# Packing a Helix Against NusG: A Case Study in Recognition

## The target and its site

The target is the transcription termination/antitermination protein NusG from an unclassified Mesorhizobium, and the sequence shown may be only one domain of it. NusG proteins bind RNA polymerase and influence how transcription proceeds.

Target sequence: MSAPQNDNRGDWYIVSCHPHAERQACAEIAALGQTVYLPSLRKEFHHRRYRKWIRQHYPLWPGYLLVLASEHWSRVLDCQHVTRVLRSQTYAGAGMPIAIHDADVQAIRLAQDTGQFDEMRVDRATVKPGDRLKLHEGALTGQAGTVESLGDARIVLLINAMGRELRTVVPVERVVG

The binder is a 73-residue minibinder.

Starting binder sequence: QKVSDRVLVNLMLAGVRIRIAEKSGDPEALARAREFLDKTVNSPDDPEIREVLKASVADQTAKSVFRLVKNLR

This is the structural model for those sequences.
């Protein structure tokens, strides 16, 4: 009777699922008694018609989760919504699962818990020139820019896109930080 | 032309460092993110890295990391 092989004990593997199935995969893995982590973030969007901010949750890595490299970790591959584990490549084919050091996973968790991945509304009173903000609406959605100046109810952003600096003037409701 | 799992993982971790650095605005954090990317993502001549830097692979994580790397470089 051989001892369990776990040279990566305490480290994590990355498993994949289809996009939008991350929470289902997470729940299936947890139901097996395995330790799983779905790194996530929050984004806020302003709906002009409803004049409300909407908060939504997203995976940091759509289609990917972290699973602790514990005994019997490979049972997660039988879950309906799990497709595969990310593996190194060897001369003889697919290799061992790629291990992520626990210290790196805990740094990701800390960053999540302290809001470092979040894209949340900003209070105009706290915005100052030099701040980095991101557009959540319009043709430049997802672009980050530096605040050049502030006007009455508007913010002037300098956006570096495709090697060019673009100057845009937006209401504060169009940006997140 | 598929991105290897090792390269994808390296880029996923680079993306974390880039997001943290951009959020903080700390020049040292930006320098560390750039250093990590240089050490884990080989020169632009690497075919696998060049493939990721082109928007040719369809998965959402790869796209988001590609955008972050492009903006940093």
């Amino acid at each position: 009777m051989s001892a369990p092989q776990n040279d990566n004990r305490g480290d994590w593997y990355i498993v994949s699922c289809h996009p939008h199935a991350e929470r289902q995969a997470c729940a299936e893995i947890a139901a097996l008694g395995q330790t799983v982590y779905l790194p996530s973030l929050r984004k806020e969007f302003h709906h002009r018609r409803y004049r409300k901010w909407i908060r939504q949750h997203y995976p940091l890595w759509p289609g990917y989760l972290l699973v602790l490299a514990s005994e019997h970790w490979s049972r997660v591959l039988d879950c309906q919504h799990v497709t595969r584990v990310l593996r190194s490549q060897t001369y003889a084919g697919a290799g061992m699962p790629i291990a992520i050091h626990d210290a790196d996973v805990q740094a990701i968790r800390l960053a999540q818990d302290t809001g470092q991945f979040d894209e949340m509304r900003v209070d105009r009173a706290t915005v100052k020139p030099g701040d980095r903000l991101k557009l959540h609406e319009g043709a430049l959605t997802g672009q980050a820019g530096t605040v050049e100046s502030l006007g009455d109810a508007r913010i002037v952003l300098l956006i570096n896109a495709m090697g060019r600096e673009l100057r845009t003037v937006v209401p504060v409701e169009r940006v997140v930080g | 032309q598929k991105v290897s799992d090792r390269v994808l993982v390296n880029l996923m971790l680079a993306g974390v460092r880039i997001r943290i650095a951009e959020k903080s605005g700390d020049p040292e954090a930006l320098a560390r993110a750039r250093e990590f990317l240089d050490k884990t993502v080989n020169s632009p001549d690497d075919p696998e890295i060049r493939e990721v830097l082109k928007a040719s692979v369809a998965d959402q994580t790869a796209k988001s990391v590609f955008r972050l790397v492009k903006n940093l470089r």

The site combines greasy surface with scattered charge. Ile14, Trp61, Tyr64 and Leu86 of the target offer nonpolar and aromatic packing, as do Ile98 and Ile100. Arg84 brings positive charge, Asp104 negative charge, and Ala107, Ile108 and Ala111 line a target helix. Gln116 and Phe117 lie in a nearby loop. The starting binder met this surface mainly with its helix 1, where Val9, Met12 and Val16 supplied a nonpolar stripe.

Every structure and every verdict on binding here was computed, not measured. Each variant was built on the running best, and its changes were carried forward only if it took that place.

## Helix 1 beside Asp104 and Ala111

The first variant was Arg17Tyr + Ile20Ser, midway along binder helix 1. Arg17 made only slight contact with the target's Asp104, while Ile20 packed against Ala111. Predicted affinity was essentially unchanged, and the starting design remained the running best. Tyr17 hydrogen-bonded to Asp104 and packed against it and Ala107; Ser20 hydrogen-bonded to Gln116. The likely reason for the even result is that these polar contacts offset the loss of Ile20's nonpolar packing, though the two changes were not separated.

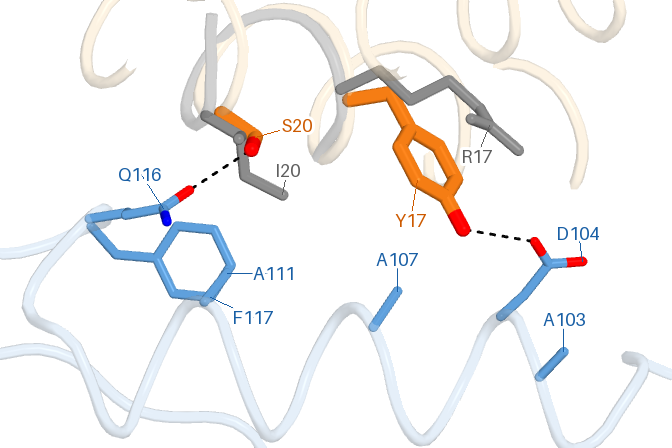
Arg17Tyr + Ile20Ser near target residues Asp104, Ala107, Ala111 and Gln116, with the old side chains in gray, the new ones in orange and the target's residues in blue. The close-ups each come from a single predicted structure, whose polar contacts are dashed; the text counts only contacts that most of the models share.

## The first turns of helix 1

Asp5Phe came next. Near the start of helix 1, Asp5 formed a salt bridge with the target's Arg84, packed on Leu86 and hydrogen-bonded to the backbone of Arg87. The predicted effect was positive, and Phe5 was carried forward in the new running best. Phe5 packed on Arg84 and Leu86 in a slightly shifted pose, which also brought the binder's Arg17 into a salt bridge with Asp104 and Phe66 against Leu60. A large nonpolar ring probably suited Leu86 better than a small charged group did, enough to repay the lost polar contacts.

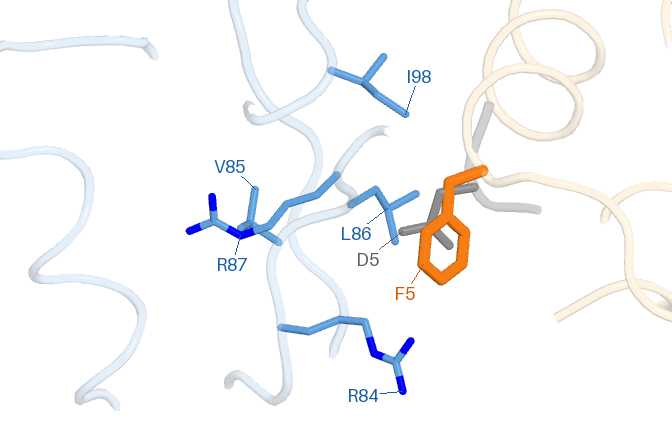
Asp5Phe beside target residues Arg84, Leu86 and Arg87.

Leu8His changed a residue one turn further along, where Leu8 now lay at the edge of contact with the target's Tyr64 and Leu86. Predicted affinity fell sharply. His8 did pack on Tyr64, but Met12 lost its packing on Ile14. Placing a more polar ring in a largely nonpolar setting may have cost more than the added contact returned.

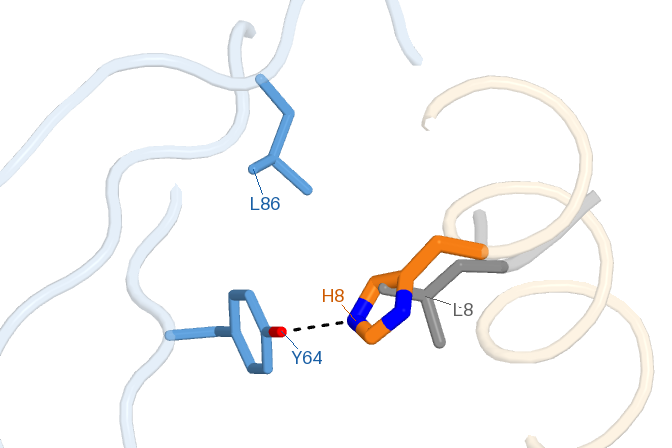
Leu8His beside target residues Tyr64 and Leu86.

## Helix 1 at Gln116, and helix 4 near Trp61

Arg19Gln altered a binder residue that packed on the target's Gln116 and Phe117. The predicted effect was strongly negative. The binder took up a different pose, in which Gln19 made little more than glancing contact with Gln116. Gln is shorter than Arg, so it probably could not cover the same surface.

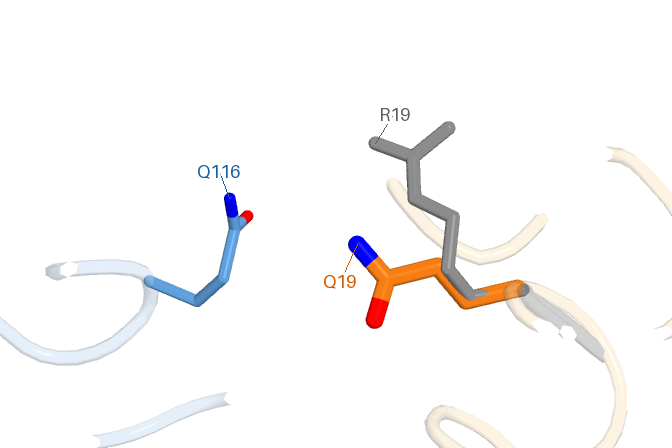
Arg19Gln near target residue Gln116, with the old binder laid onto the new pose.

Val69Tyr moved attention to helix 4, where Val69 lay at the margin of contact with Trp61. Here predicted affinity fell, though less severely. Tyr69 found no lasting contact with the target, and the pose shifted: Arg17 lost its salt bridge with Asp104, and Phe66 its packing on Leu60 and Trp61. New contacts elsewhere, including Lys23 to the backbone of Gly177, did not make up the difference. The larger Tyr may have been hard to accommodate without moving the helix.

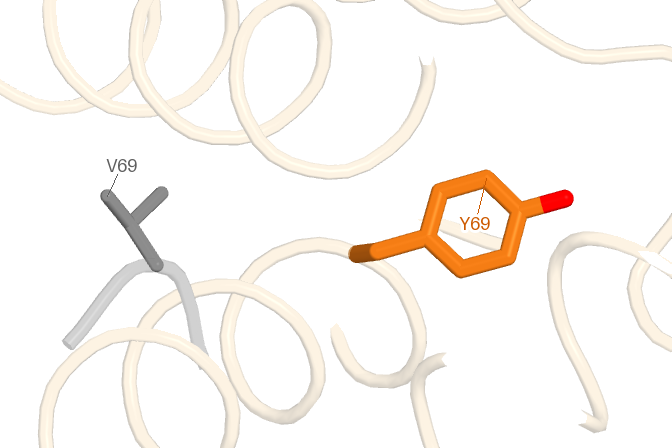
Val69Tyr, with the old binder laid onto the new pose and no target residue close enough to be drawn.

Leu8Tyr returned to the position facing the edge of Tyr64 and Leu86, again replacing the running best's Leu8. Predicted affinity dropped steeply. The model did not settle on a reliable placement for Tyr8, so its contacts cannot be described. Like His, Tyr brought a polar group to a place where Leu had none, which may be part of the problem.

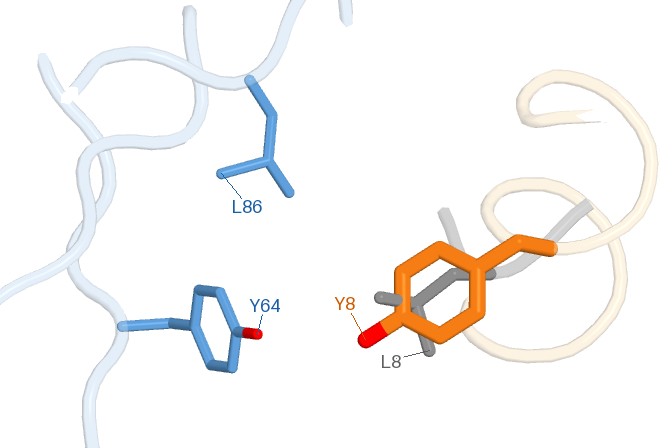
Leu8Tyr beside target residues Tyr64 and Leu86.

Arg19Glu replaced the same Gln116- and Phe117-packing arginine with an acidic residue. The result was a large predicted loss. Glu19 held no stable contact, and the shifted pose cost Met12 its packing on Ile14 and Phe66 its packing on Leu60 and Trp61. As with Gln, the shorter side chain probably failed to replace Arg19's reach.

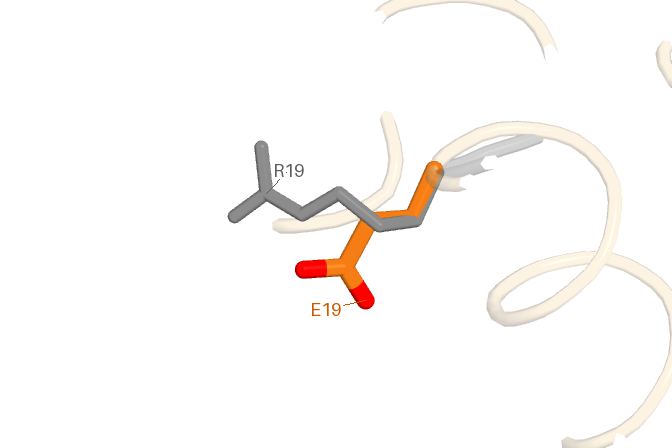
Arg19Glu, with the old binder laid onto the new pose and no target residue close enough to be drawn.

## The long middle of helix 1

Arg17Met + Lys23Glu changed two basic binder residues: Arg17, in its salt bridge with Asp104, and Lys23, packed on Gln116. Predicted affinity again fell sharply. In a different pose, Met17 only brushed Trp61, while Glu23 formed a salt bridge with Arg84. Met cannot pair with Asp104's charge, so losing that salt bridge probably hurt, but the share owed to each change is unknown.

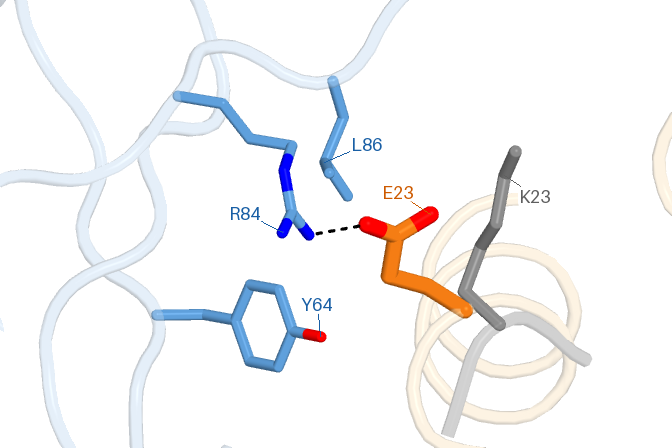
Lys23Glu near target residues Tyr64, Arg84 and Leu86, with the old binder laid onto the new pose.

Leu13Trp + Arg19Tyr paired a larger residue at 13, where Leu13 packed against Asp104, with an aromatic one at 19, where Arg19 covered Gln116 and Phe117. The predicted effect was strongly negative. Neither new side chain had a dependable position in the model, so the contacts do not explain the loss or divide it between the two changes.

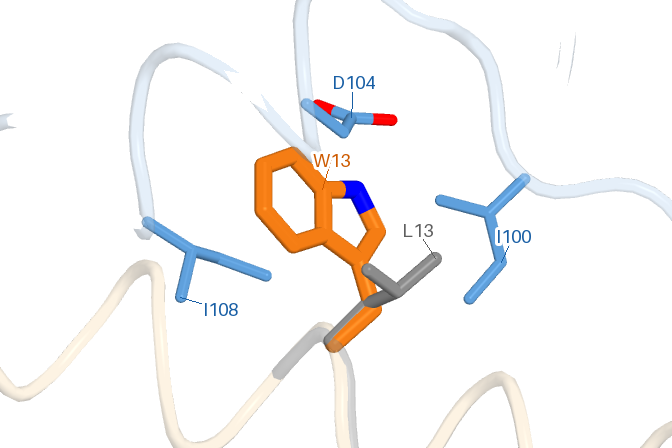
Leu13Trp near target residues Ile100, Asp104 and Ile108, with the variant laid onto the earlier design's pose.

Ile20Tyr put a bulky aromatic in place of the isoleucine that packed on Ala111. Predicted affinity fell a long way. The binder adopted a different pose, and Tyr20 kept no steady contact with the target. Tyr is much larger than Ile, and the likeliest explanation is that it did not fit close to the target helix.

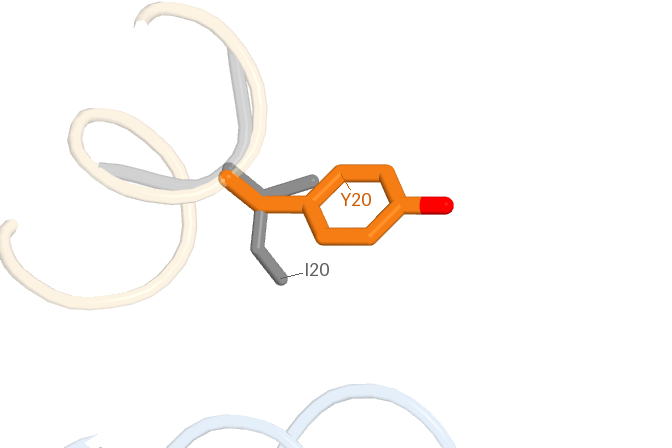
Ile20Tyr, with the old binder laid onto the new pose and no target residue close enough to be drawn.

Leu13Gln tested position 13 alone, exchanging the leucine against Asp104 for a polar side chain of similar length. This, too, brought a large predicted loss. Gln13 could not be placed with confidence. Its polar end may have been poorly suited to a position with Ile100 and Ile108 nearby.

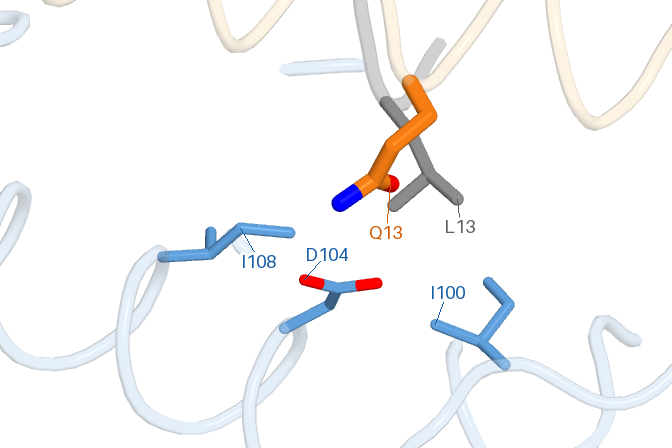
Leu13Gln near target residues Ile100, Asp104 and Ile108.

## Paired changes along helix 1

Phe5Leu + Leu13Val trimmed two nonpolar residues, Phe5 on Arg84 and Leu86, and Leu13 on Asp104. The predicted effect was strongly negative. Leu5 kept both of Phe5's contacts, and Val13 packed on Ile100 instead, but Met12 lost Ile14, and both Val16 and Arg19 lost Phe117. The smaller side chains probably filled the interface less well; which one mattered more was not resolved.

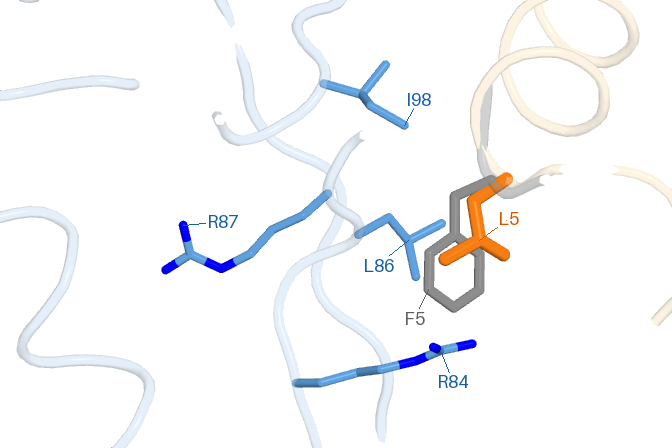
Phe5Leu beside target residues Arg84, Leu86 and Arg87.

Leu8Arg + Leu13Val joined a charged residue at 8, at the fringe of Tyr64 and Leu86, to the shorter valine at 13, beside Asp104. Predicted affinity collapsed once more. Val13 still packed on Asp104, yet the pose differed, and Arg8 made only passing contact with Trp61 and Tyr64. Charge at a mostly nonpolar position is a plausible cause, but the pairing prevents a firm assignment.

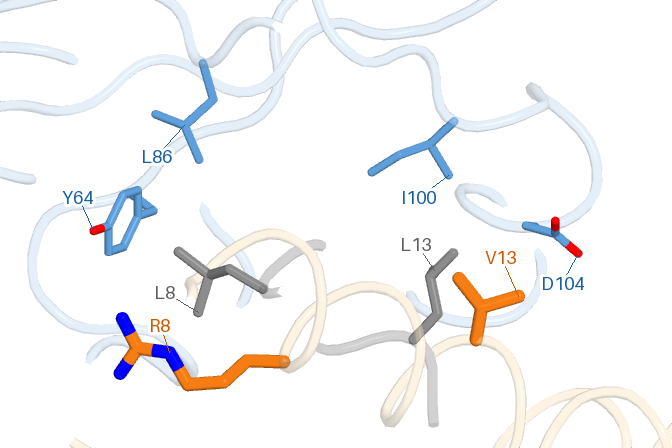
Leu8Arg + Leu13Val near target residues Tyr64, Leu86, Ile100 and Asp104.

## Helix 4, the C-terminal tail and Lys23

Lys63Asp + Arg73Gln changed helix 4 and the binder's last residue. Lys63 had no steady contact, while Arg73 hydrogen-bonded to the backbone of Pro62 and packed on Pro62 and Tyr64. Predicted affinity rose, and both changes were carried forward in the new running best. Asp63 formed a salt bridge with Lys134, despite lying near the like-charged Glu119. Gln73 kept the hydrogen bond and the Tyr64 packing but not the packing on Pro62. The new salt bridge is a likely contributor, though neither change was tested alone.

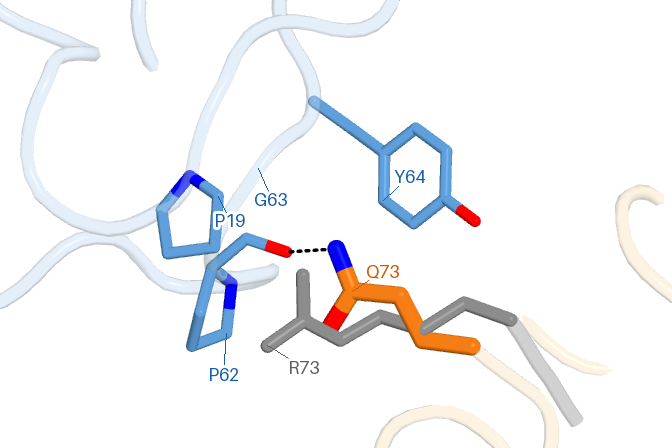
Arg73Gln near target residues Pro62, Gly63 and Tyr64.

Lys23Arg exchanged one basic residue for another where Lys23 packed on Gln116. Predicted affinity showed no clear change, so Lys23 stayed in the running best. Arg23 kept the packing and added hydrogen bonds to the backbone of Gln116 and Asp118, but Leu13 lost its packing on Asp104. The gain and the loss may have roughly cancelled.

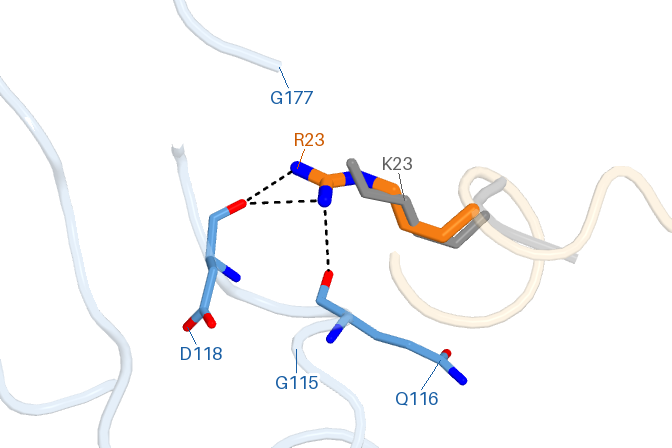
Lys23Arg near target residues Gln116, Asp118 and Gly177.

## The overall best and what this target wants

The overall best was the variant carrying Asp5Phe, Lys63Asp and Arg73Gln, with predicted affinity far above that of the starting design.

Final binder sequence: QKVSFRVLVNLMLAGVRIRIAEKSGDPEALARAREFLDKTVNSPDDPEIREVLKASVADQTADSVFRLVKNLQ

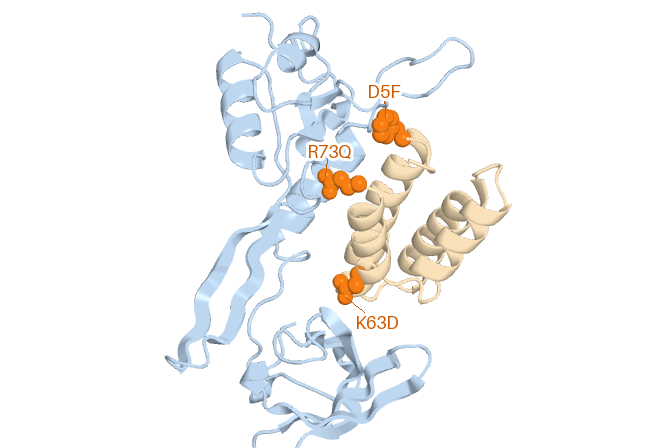
The whole final complex, with the target in pale blue, the binder in pale orange and the side chains that differ from the start as orange spheres.

The predictions favor a binder whose helix 1 carries most of the interface. Its nonpolar stripe of Val9, Met12 and Val16 meets Ile14, Trp61, Tyr64, Ile98, Ile100, Ile108 and Phe117. At position 5, an aromatic ring over Arg84 and Leu86 was favored over Asp; Leu there was tried only alongside another change. Position 8 favors Leu: His and Tyr each fared far worse, as did Arg in a pair. Position 13 also favors Leu over Gln, with Trp and Val appearing only in losing pairs.

Position 19 favors a long arginine against Gln116 and Phe117. Gln and Glu both failed there alone, and Tyr failed in a pair. Arg17 is best kept for its salt bridge with Asp104, although the evidence comes from paired changes. Position 20 calls for a side chain that is not bulky: Ile served well, Ser was tolerated alongside Tyr17, and Tyr was not. Position 23 accepts either Lys or Arg, while Glu remains doubtful.

On helix 4, the predictions favor keeping Phe66 against Leu60 and Trp61 and avoiding Tyr at 69. Asp63 facing Lys134 and Gln73 at Pro62 and Tyr64 are favored together, with their separate contributions unknown. The broader lesson is to protect the nonpolar core of helix 1, place charge where the target offers its opposite, and be wary of bulk or polarity where a compact greasy side chain already fits.